Researcher: A histidine on one of the target's helices stands out at this site, with acidic residues in the loops nearby. The target is an N-acetyltransferase from Streptomyces, and the binder is a nanobody, numbered sequentially along its chain.

Target: MTRHPRSTRPESGAAPAFHATSAGRPAGPRELLIRDAADREIGRIEFRLCRACGTGHVESVTVAPSWQGQGLAREALHRILPDDLALTWTTSRQTGQGRAFFAAVTEETGIDFPAGQPGCVHLREPG

Starting nanobody: DVQLQASGGGSVQAGGSLRLSCVASQNISSMIAMGWYRQVPGSQRERVALINPQKILYAGSVEGRFTISRDNAKNSIYLQMNNLKPEDSAVYYCRALKYREYWGQGTQVTVSS

Predicted complex (target, then binder):
């Protein structure tokens, strides 16, 4: 592994943008979208937050293959974390890649992301 | 960008104490996590202490001897290092995490027996 900065993403001249959607209700489904300079979706995190219970749940994290390896998923995850409330997080079932990803996030943040059922009933409610 | 300025390193006899300080250029209340890491020549950086809104974590080798703290009003974190041992000798770095990680310049701690 080299000591050079990890700047291996395609050189487009513009950094990707992050856009959070609004939930239809307080603990409803949310997305953080990652878009390239042409406004094309190149990744997303699907998640929910229940501020009343202090719980969060990550349903999925995806990044287009050509954009992987540049820290975009980790940055997106950092952006869904509230800065005014510490939450207890869970995730959907994790693949081997998912386990490695969340382990790295836990190492850098001190926040655990175990796979399991959402931590409160509000995160399990439909739509 | 977040700029971090670490200070407080130096030379001390085994059993002594030092206090490291790290001042951030932005409000530390908005950081996901902050911490102290150290690096011994020939090895990778290792986490010594981490603080986030929920908890504080220490490396097992320093627990009970080192204390991390934060002062939001001064935009600073500190590492109080007591009962220092020669194996604590390293360059110490402060780190802040907000979407990306930011590192301060290292400060050398040397503990002689």
């Amino acid at each position: 592994m080299t000591r050079h900065p990890r700047s291996t993403r395609p050189e487009s001249g513009a950094a990707p943008a992050f856009h959070a959607t609004s939930a239809g209700r307080p603990a409803g489904p949310r997305e953080l979208l990652i878009r390239d300079a042409a406004d094309r979706e190149i990744g997303r995190i699907e998640f929910r937050l229940c501020r009343a219970c202090g719980t969060g749940h990550v349903e999925s994290v995806t990044v287009a293959p050509s954009w992987q390896g540049q820290g975009l998923a980790r940055e997106a995850l950092h952006r869904i974390l509230p800065d005014d409330l510490a939450l207890t997080w869970t995730t959907s079932r994790q693949t081997g890649q998912g386990r490695a990803f969340f382990a790295a996030v836990t190492e850098e943040t001190g926040i655990d992301f175990p796979a399991g059922q959402p931590g409160c009933v509000h995160l399990r409610e439909p739509g | 960008d977040v700029q971090l300025q670490a200070s407080g390193g130096g030379s001390v006899q085994a059993g002594g104490s030092l206090r490291l300080s790290c001042v951030a250029s932005q409000n530390i209340s908005s950081m996901i996590a902050m911490g102290w890491y150290r690096q011994v020549p020939g090895s990778q950086r290792e986490r010594v202490a981490l603080i986030n809104p929920q908890k504080i974590l220490y490396a097992g080798s320093v627990e009970g001897r080192f204390t991390i703290s934060r002062d939001n009003a001064k935009n600073s974190i500190y590492l109080q290092m007591n009962n220092l041992k020669p194996e604590d000798s390293a360059v110490y770095y402060c780190r802040a995490l907000k979407y990306r990680e930011y590192w301060g310049q290292g400060t050398q701690v040397t503990v002689s027996s």

Modeller: That histidine is H78. The site also takes in the target's P82 to L87 loop and its E107 to D112 stretch. All structures and binding outcomes here are computer predictions, not measurements.

Researcher: Take P53R, in the nanobody's CDR2. The proline rests against target A86. What does arginine do?

Modeller: It is expected to enhance affinity, and the variant becomes the parent sequence that later trials build on. R53 lies against target D83 and hydrogen bonds to its backbone. A long, positive hydrogen-bond donor probably suits this acidic loop.

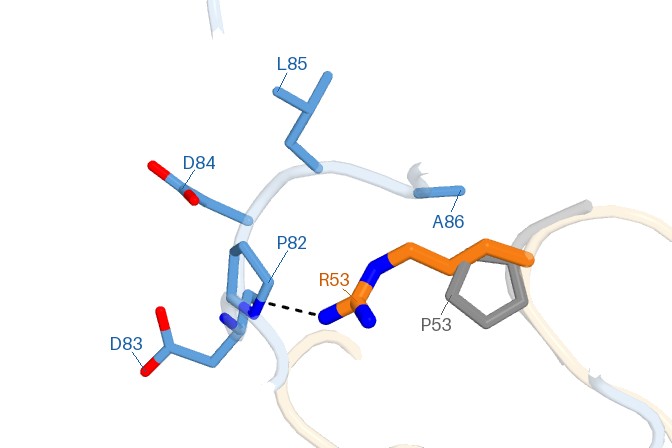
P53R beside target P82 to A86, with the old side chain gray, the new one orange and target residues blue. Each close-up shows one of several predicted models, with close polar atoms joined by dashes; only those that persist from model to model count as bonds in the text.

Researcher: What about I32T+A33H+N52H+L97H? All these positions meet target T109, N52 through a hydrogen bond to its backbone. I32 also touches target H78 and L81, and L97 touches H78 and E108.

Modeller: The modelled interface deteriorates sharply, with no reliable binding arrangement. The histidines may crowd T109, but no single substitution can be blamed.

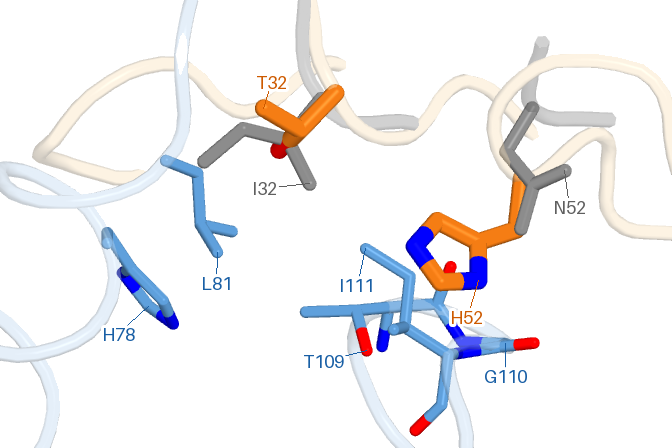
N52H and I32T overlaid on the parent's pose, near target H78, L81 and T109.

Researcher: And I32N alone, replacing the CDR1 isoleucine that sits against target H78, L81 and T109?

Modeller: The predicted effect is strongly negative. N32 keeps L81 and hydrogen bonds to the H78 backbone, but loses T109. Elsewhere, binder R53 bonds to the target's P82 backbone, while binder R100 comes near the like-charged target R79. Lost packing and repulsion may outweigh the new bonds.

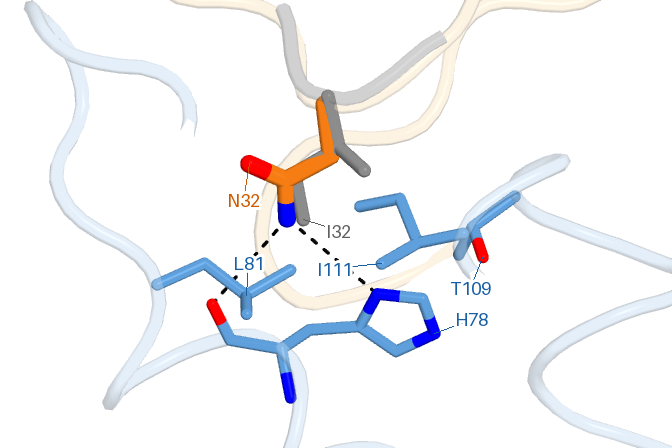
I32N among target H78, L81, T109 and I111.

Researcher: How does S30R+Q54I+K55N+K98Q fare? S30 and K98 only graze target D83 and H78, and Q54 touches A86. K55 bonds to the target's G110 backbone and forms a salt bridge with D112.

Modeller: This is predicted to weaken binding greatly, and no dependable pose emerges. Removing the positive charge opposite D112 is a plausible cause, though the trial doesn't isolate it.

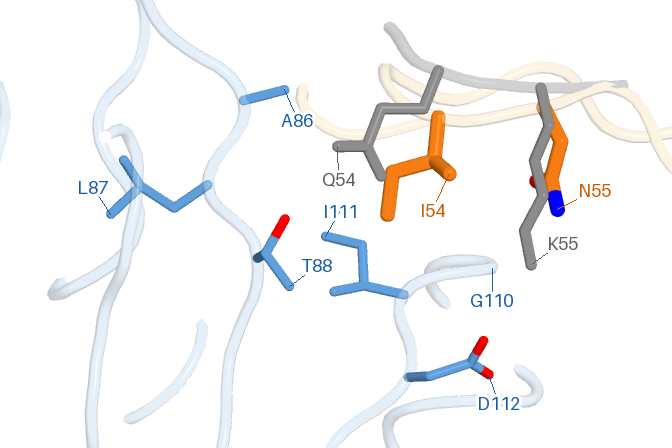
Q54I and K55N overlaid on the parent's pose, near target A86, G110 and D112.

Researcher: Consider S29F+I32N+I56T+K98N. S29 brushes target D83, I32 has its contacts with H78, L81 and T109, I56 has no stable contact, and K98 grazes H78.

Modeller: The modelled interface improves, making this the parent sequence. F29 lies against target D84, and binder S30 against D83. N32 touches L81 and hydrogen bonds to both the backbone and side chain of H78. The N98 backbone bonds to H78 in place of binder Y99's, while T56 makes no lasting contact. R53 trades its D83 backbone bond for bonds to the P82 and L85 backbones, and binder L97 leaves T109. Since I32N alone does poorly, its companions may help seat the asparagine, but their shares are unclear.

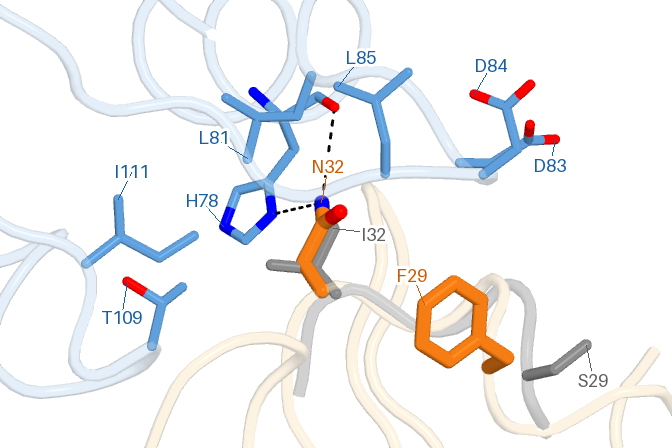
I32N and S29F, with target H78, L81, D83 and D84.

Researcher: What of I28V, at a CDR1 position without any steady hold on the target?

Modeller: The predicted effect is positive, so V28 joins the parent sequence. Valine makes no steady contact either, and binder R95 loses its bond to the target's E108 backbone. The contacts don't explain the gain.

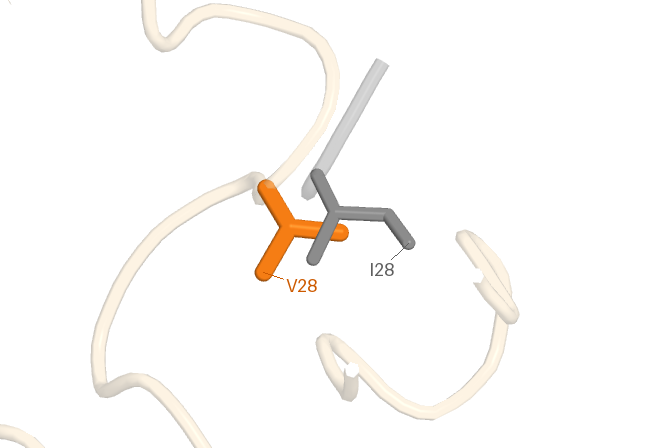
I28V, with no target residue close enough to be drawn.

Researcher: Suppose N32I restores the isoleucine. The asparagine currently bonds to target H78 and touches L81.

Modeller: Expect a steep reduction in predicted affinity. I32 packs against H78, L81 and T109, R95 regains its E108 bond, and Y99 touches H78 and bonds to target R74 through its own backbone. But position 32 no longer hydrogen bonds to H78, and S30 leaves D83. In this background, those polar contacts seem worth more than hydrophobic packing.

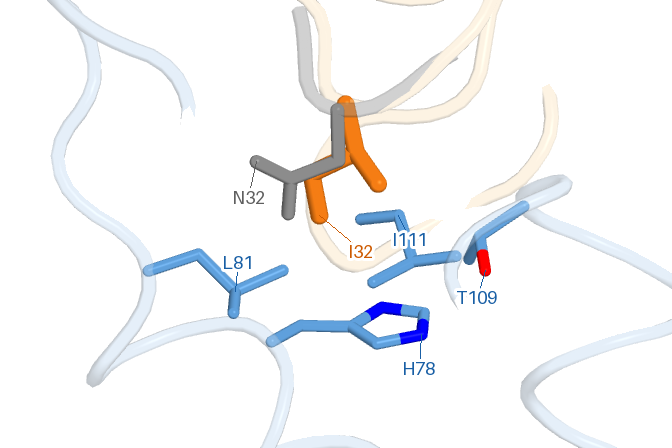
N32I among target H78, L81, T109 and I111.

Researcher: What happens with S30F, where the CDR1 serine rests on target D83?

Modeller: It is predicted to weaken binding. F30 still touches D83, and the R95 bond to E108 and Y99 bond to R74 appear, so the contacts offer no clear explanation. A small polar side chain may be a better neighbour for aspartate than a nonpolar ring.

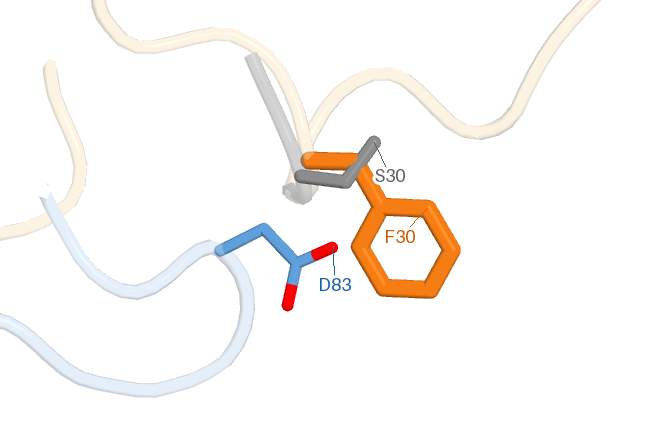
S30F beside target D83.

Researcher: And R53P? The arginine bonds to the target's P82 and L85 backbones and lies along D83, L85 and A86.

Modeller: Here the modelled interface deteriorates markedly. Proline keeps no stable contact, and F29 loses D84 too. Proline cannot donate hydrogen bonds, so this fits the earlier suggestion that arginine anchors the binder to the acidic loop.

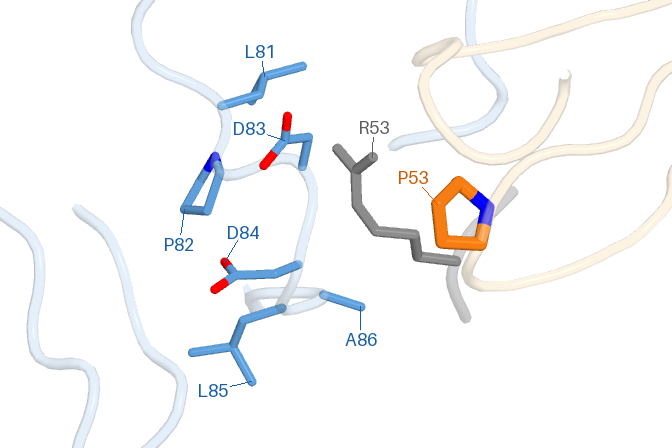
R53P beside the target stretch from L81 to A86.

Researcher: In CDR3, N98 bonds to target H78 through its own backbone. Does N98Y change anything?

Modeller: It is expected to reduce affinity substantially, leaving no trustworthy pose. Tyrosine has the same backbone, so the effect may be indirect, with the ring perhaps disturbing the loop where lysine and asparagine both fit.

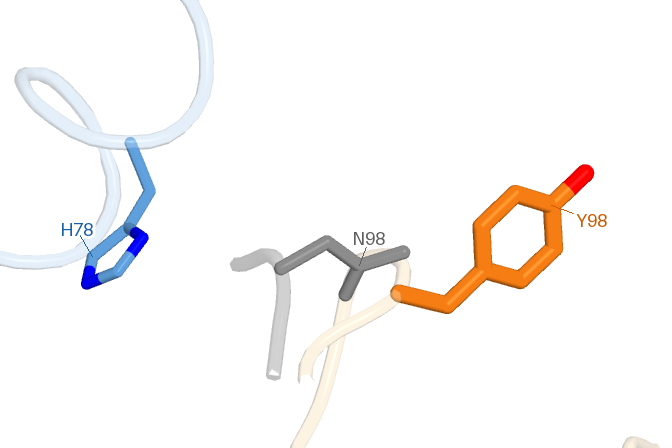
N98Y overlaid on the parent's pose, beside target H78.

Researcher: How about N32G+L50V+N52T+Y99F? N32 holds target H78 and L81, L50 touches T109, N52 bonds to the T109 backbone, and Y99 lies on E75 and R79.

Modeller: The predicted effect is heavily negative, and the binder cannot be placed with confidence. Every side chain gets smaller, which could loosen several parts of the interface together. Their separate effects are unknown.

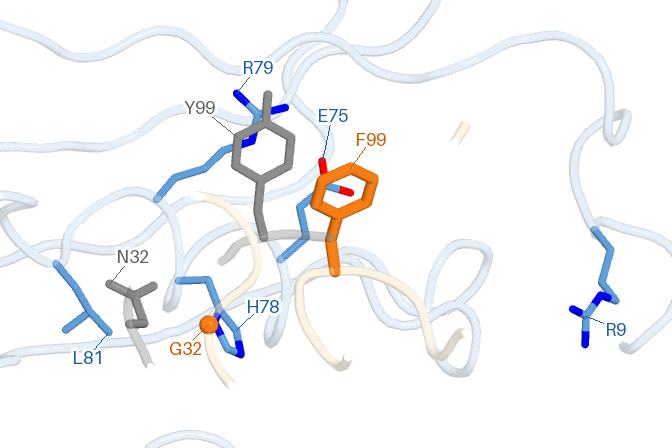
Y99F and N32G, with target E75, H78, R79 and L81.

Researcher: Take V28I+F29S+N32I+E101I. V28 and E101 have no steady partners, F29 touches target D84, and N32 engages H78 and L81.

Modeller: Predicted binding weakens considerably. I28 stays out of steady contact, S29 only skims D83, and I32 touches L81 and T109 but not H78. I101 packs on target E108, and R95 and L97 recover E108 and T109. However, S30 loses D83, K55 loses its G110 bond, and R53 swaps its P82 bond for D83. Undoing the CDR1 substitutions probably matters, as N32I alone is costly, so E101I can't be judged.

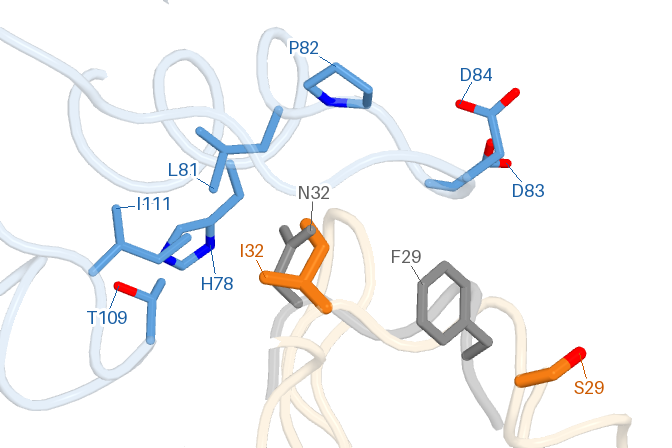
N32I and F29S, with target H78, L81, D83, D84 and T109.

Researcher: What comes of F29L+A33S+N52L+L57I? F29 meets target D84, A33 touches T109, N52 bonds to the T109 backbone, and L57 brushes G110.

Modeller: The modelled interface deteriorates badly, without a credible pose. Leucine's side chain cannot replace asparagine's hydrogen bond, although the other substitutions may contribute.

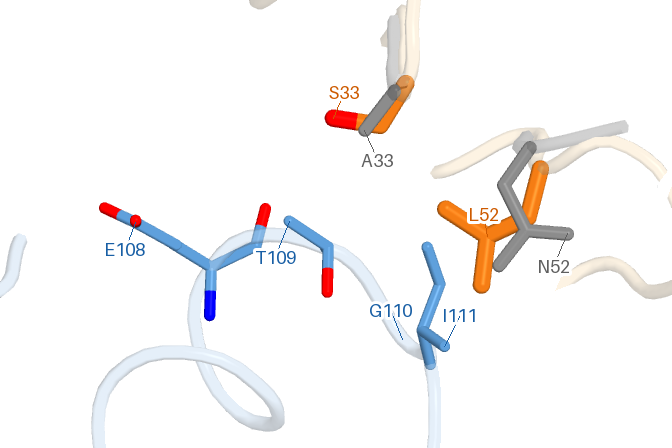
N52L and A33S overlaid on the parent's pose, near target E108 to I111.

Researcher: And N32L, exchanging the asparagine at target H78 and L81 for a residue of similar shape?

Modeller: A large reduction in affinity is expected. L32 touches both residues but cannot hydrogen bond to H78 through its side chain. F29 and S30 lose D84 and D83, though R53 gains a D83 backbone bond. As with isoleucine, this suggests that the amide helps position CDR1 in this background.

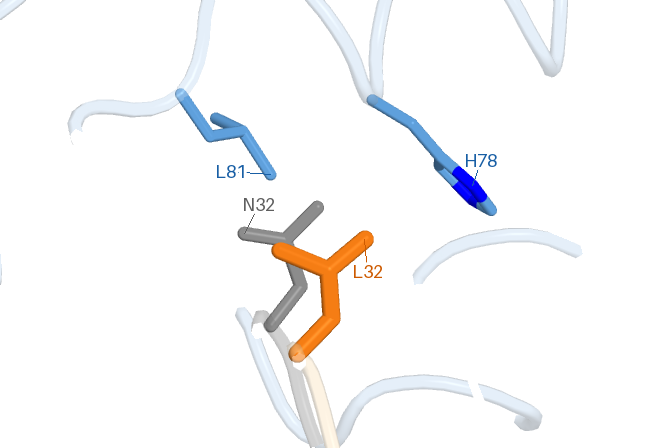
N32L beside target H78 and L81.

Researcher: What does L50M do? This CDR2 leucine sits against target T109.

Modeller: It is predicted to weaken binding severely, with no reliable pose to inspect. Methionine is also hydrophobic, so leucine's branched shape may be what fits here.

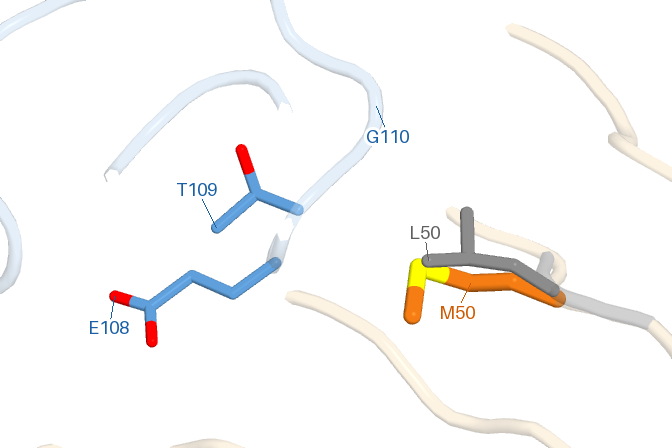
L50M overlaid on the parent's pose, near target E108, T109 and G110.

Researcher: And N52R, replacing the asparagine that bonds to the target's T109 backbone?

Modeller: The predicted effect is again strongly negative, and the pose is uncertain. Arginine can donate hydrogen bonds but may be too long for this spot. Histidine, threonine and leucine here also belong to poorly ranked variants, albeit with other substitutions, so asparagine's particular reach and polarity may be needed.

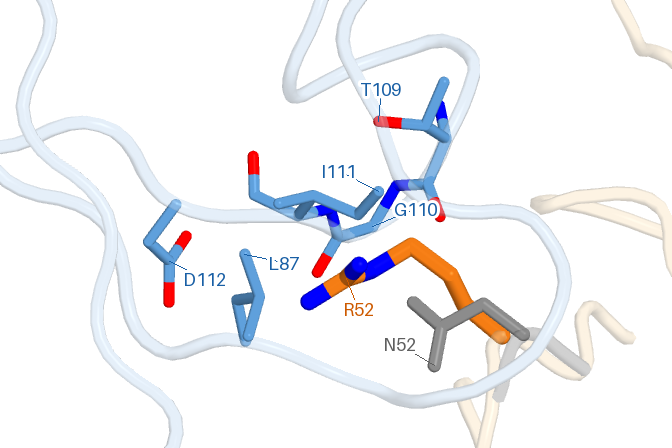
N52R overlaid on the parent's pose, near target L87 and T109 to D112.

Researcher: Which design comes out best?

Modeller: The one carrying I28V+S29F+I32N+P53R+I56T+K98N. It is predicted to bind much more strongly than the start, and its interface is modelled with confidence.

Final nanobody: DVQLQASGGGSVQAGGSLRLSCVASQNVFSMNAMGWYRQVPGSQRERVALINRQKTLYAGSVEGRFTISRDNAKNSIYLQMNNLKPEDSAVYYCRALNYREYWGQGTQVTVSS

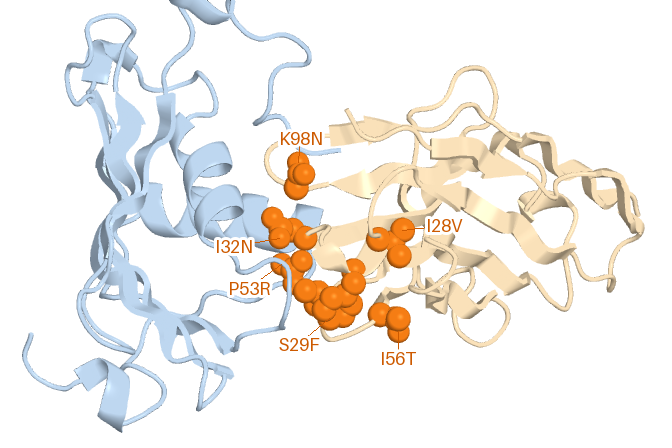
The whole final complex, with the target pale blue, the binder pale orange and the side chains that differ from the start as orange spheres.

Researcher: So what does this target want from a binder?

Modeller: At the acidic loop, the predictions favor arginine at binder position 53, bonding to the target's backbone, and a small serine at 30 beside D83. At target H78 they favor asparagine at 32, but only in the background that includes F29, T56 and N98. Around T109 they favor keeping the binder's L50 and N52. Valine is preferred at 28, for unclear reasons.

The binder's A33 on T109, K55 opposite D112, R47 at E107, and L97 and Y99 along the H78 helix complete the modelled interface, though none is tested alone. The predictions argue against proline at 53, the aromatic replacements at 30 and 98, methionine at 50, arginine at 52, and hydrophobic residues at 32 once asparagine's hydrogen bonds to H78 are in place.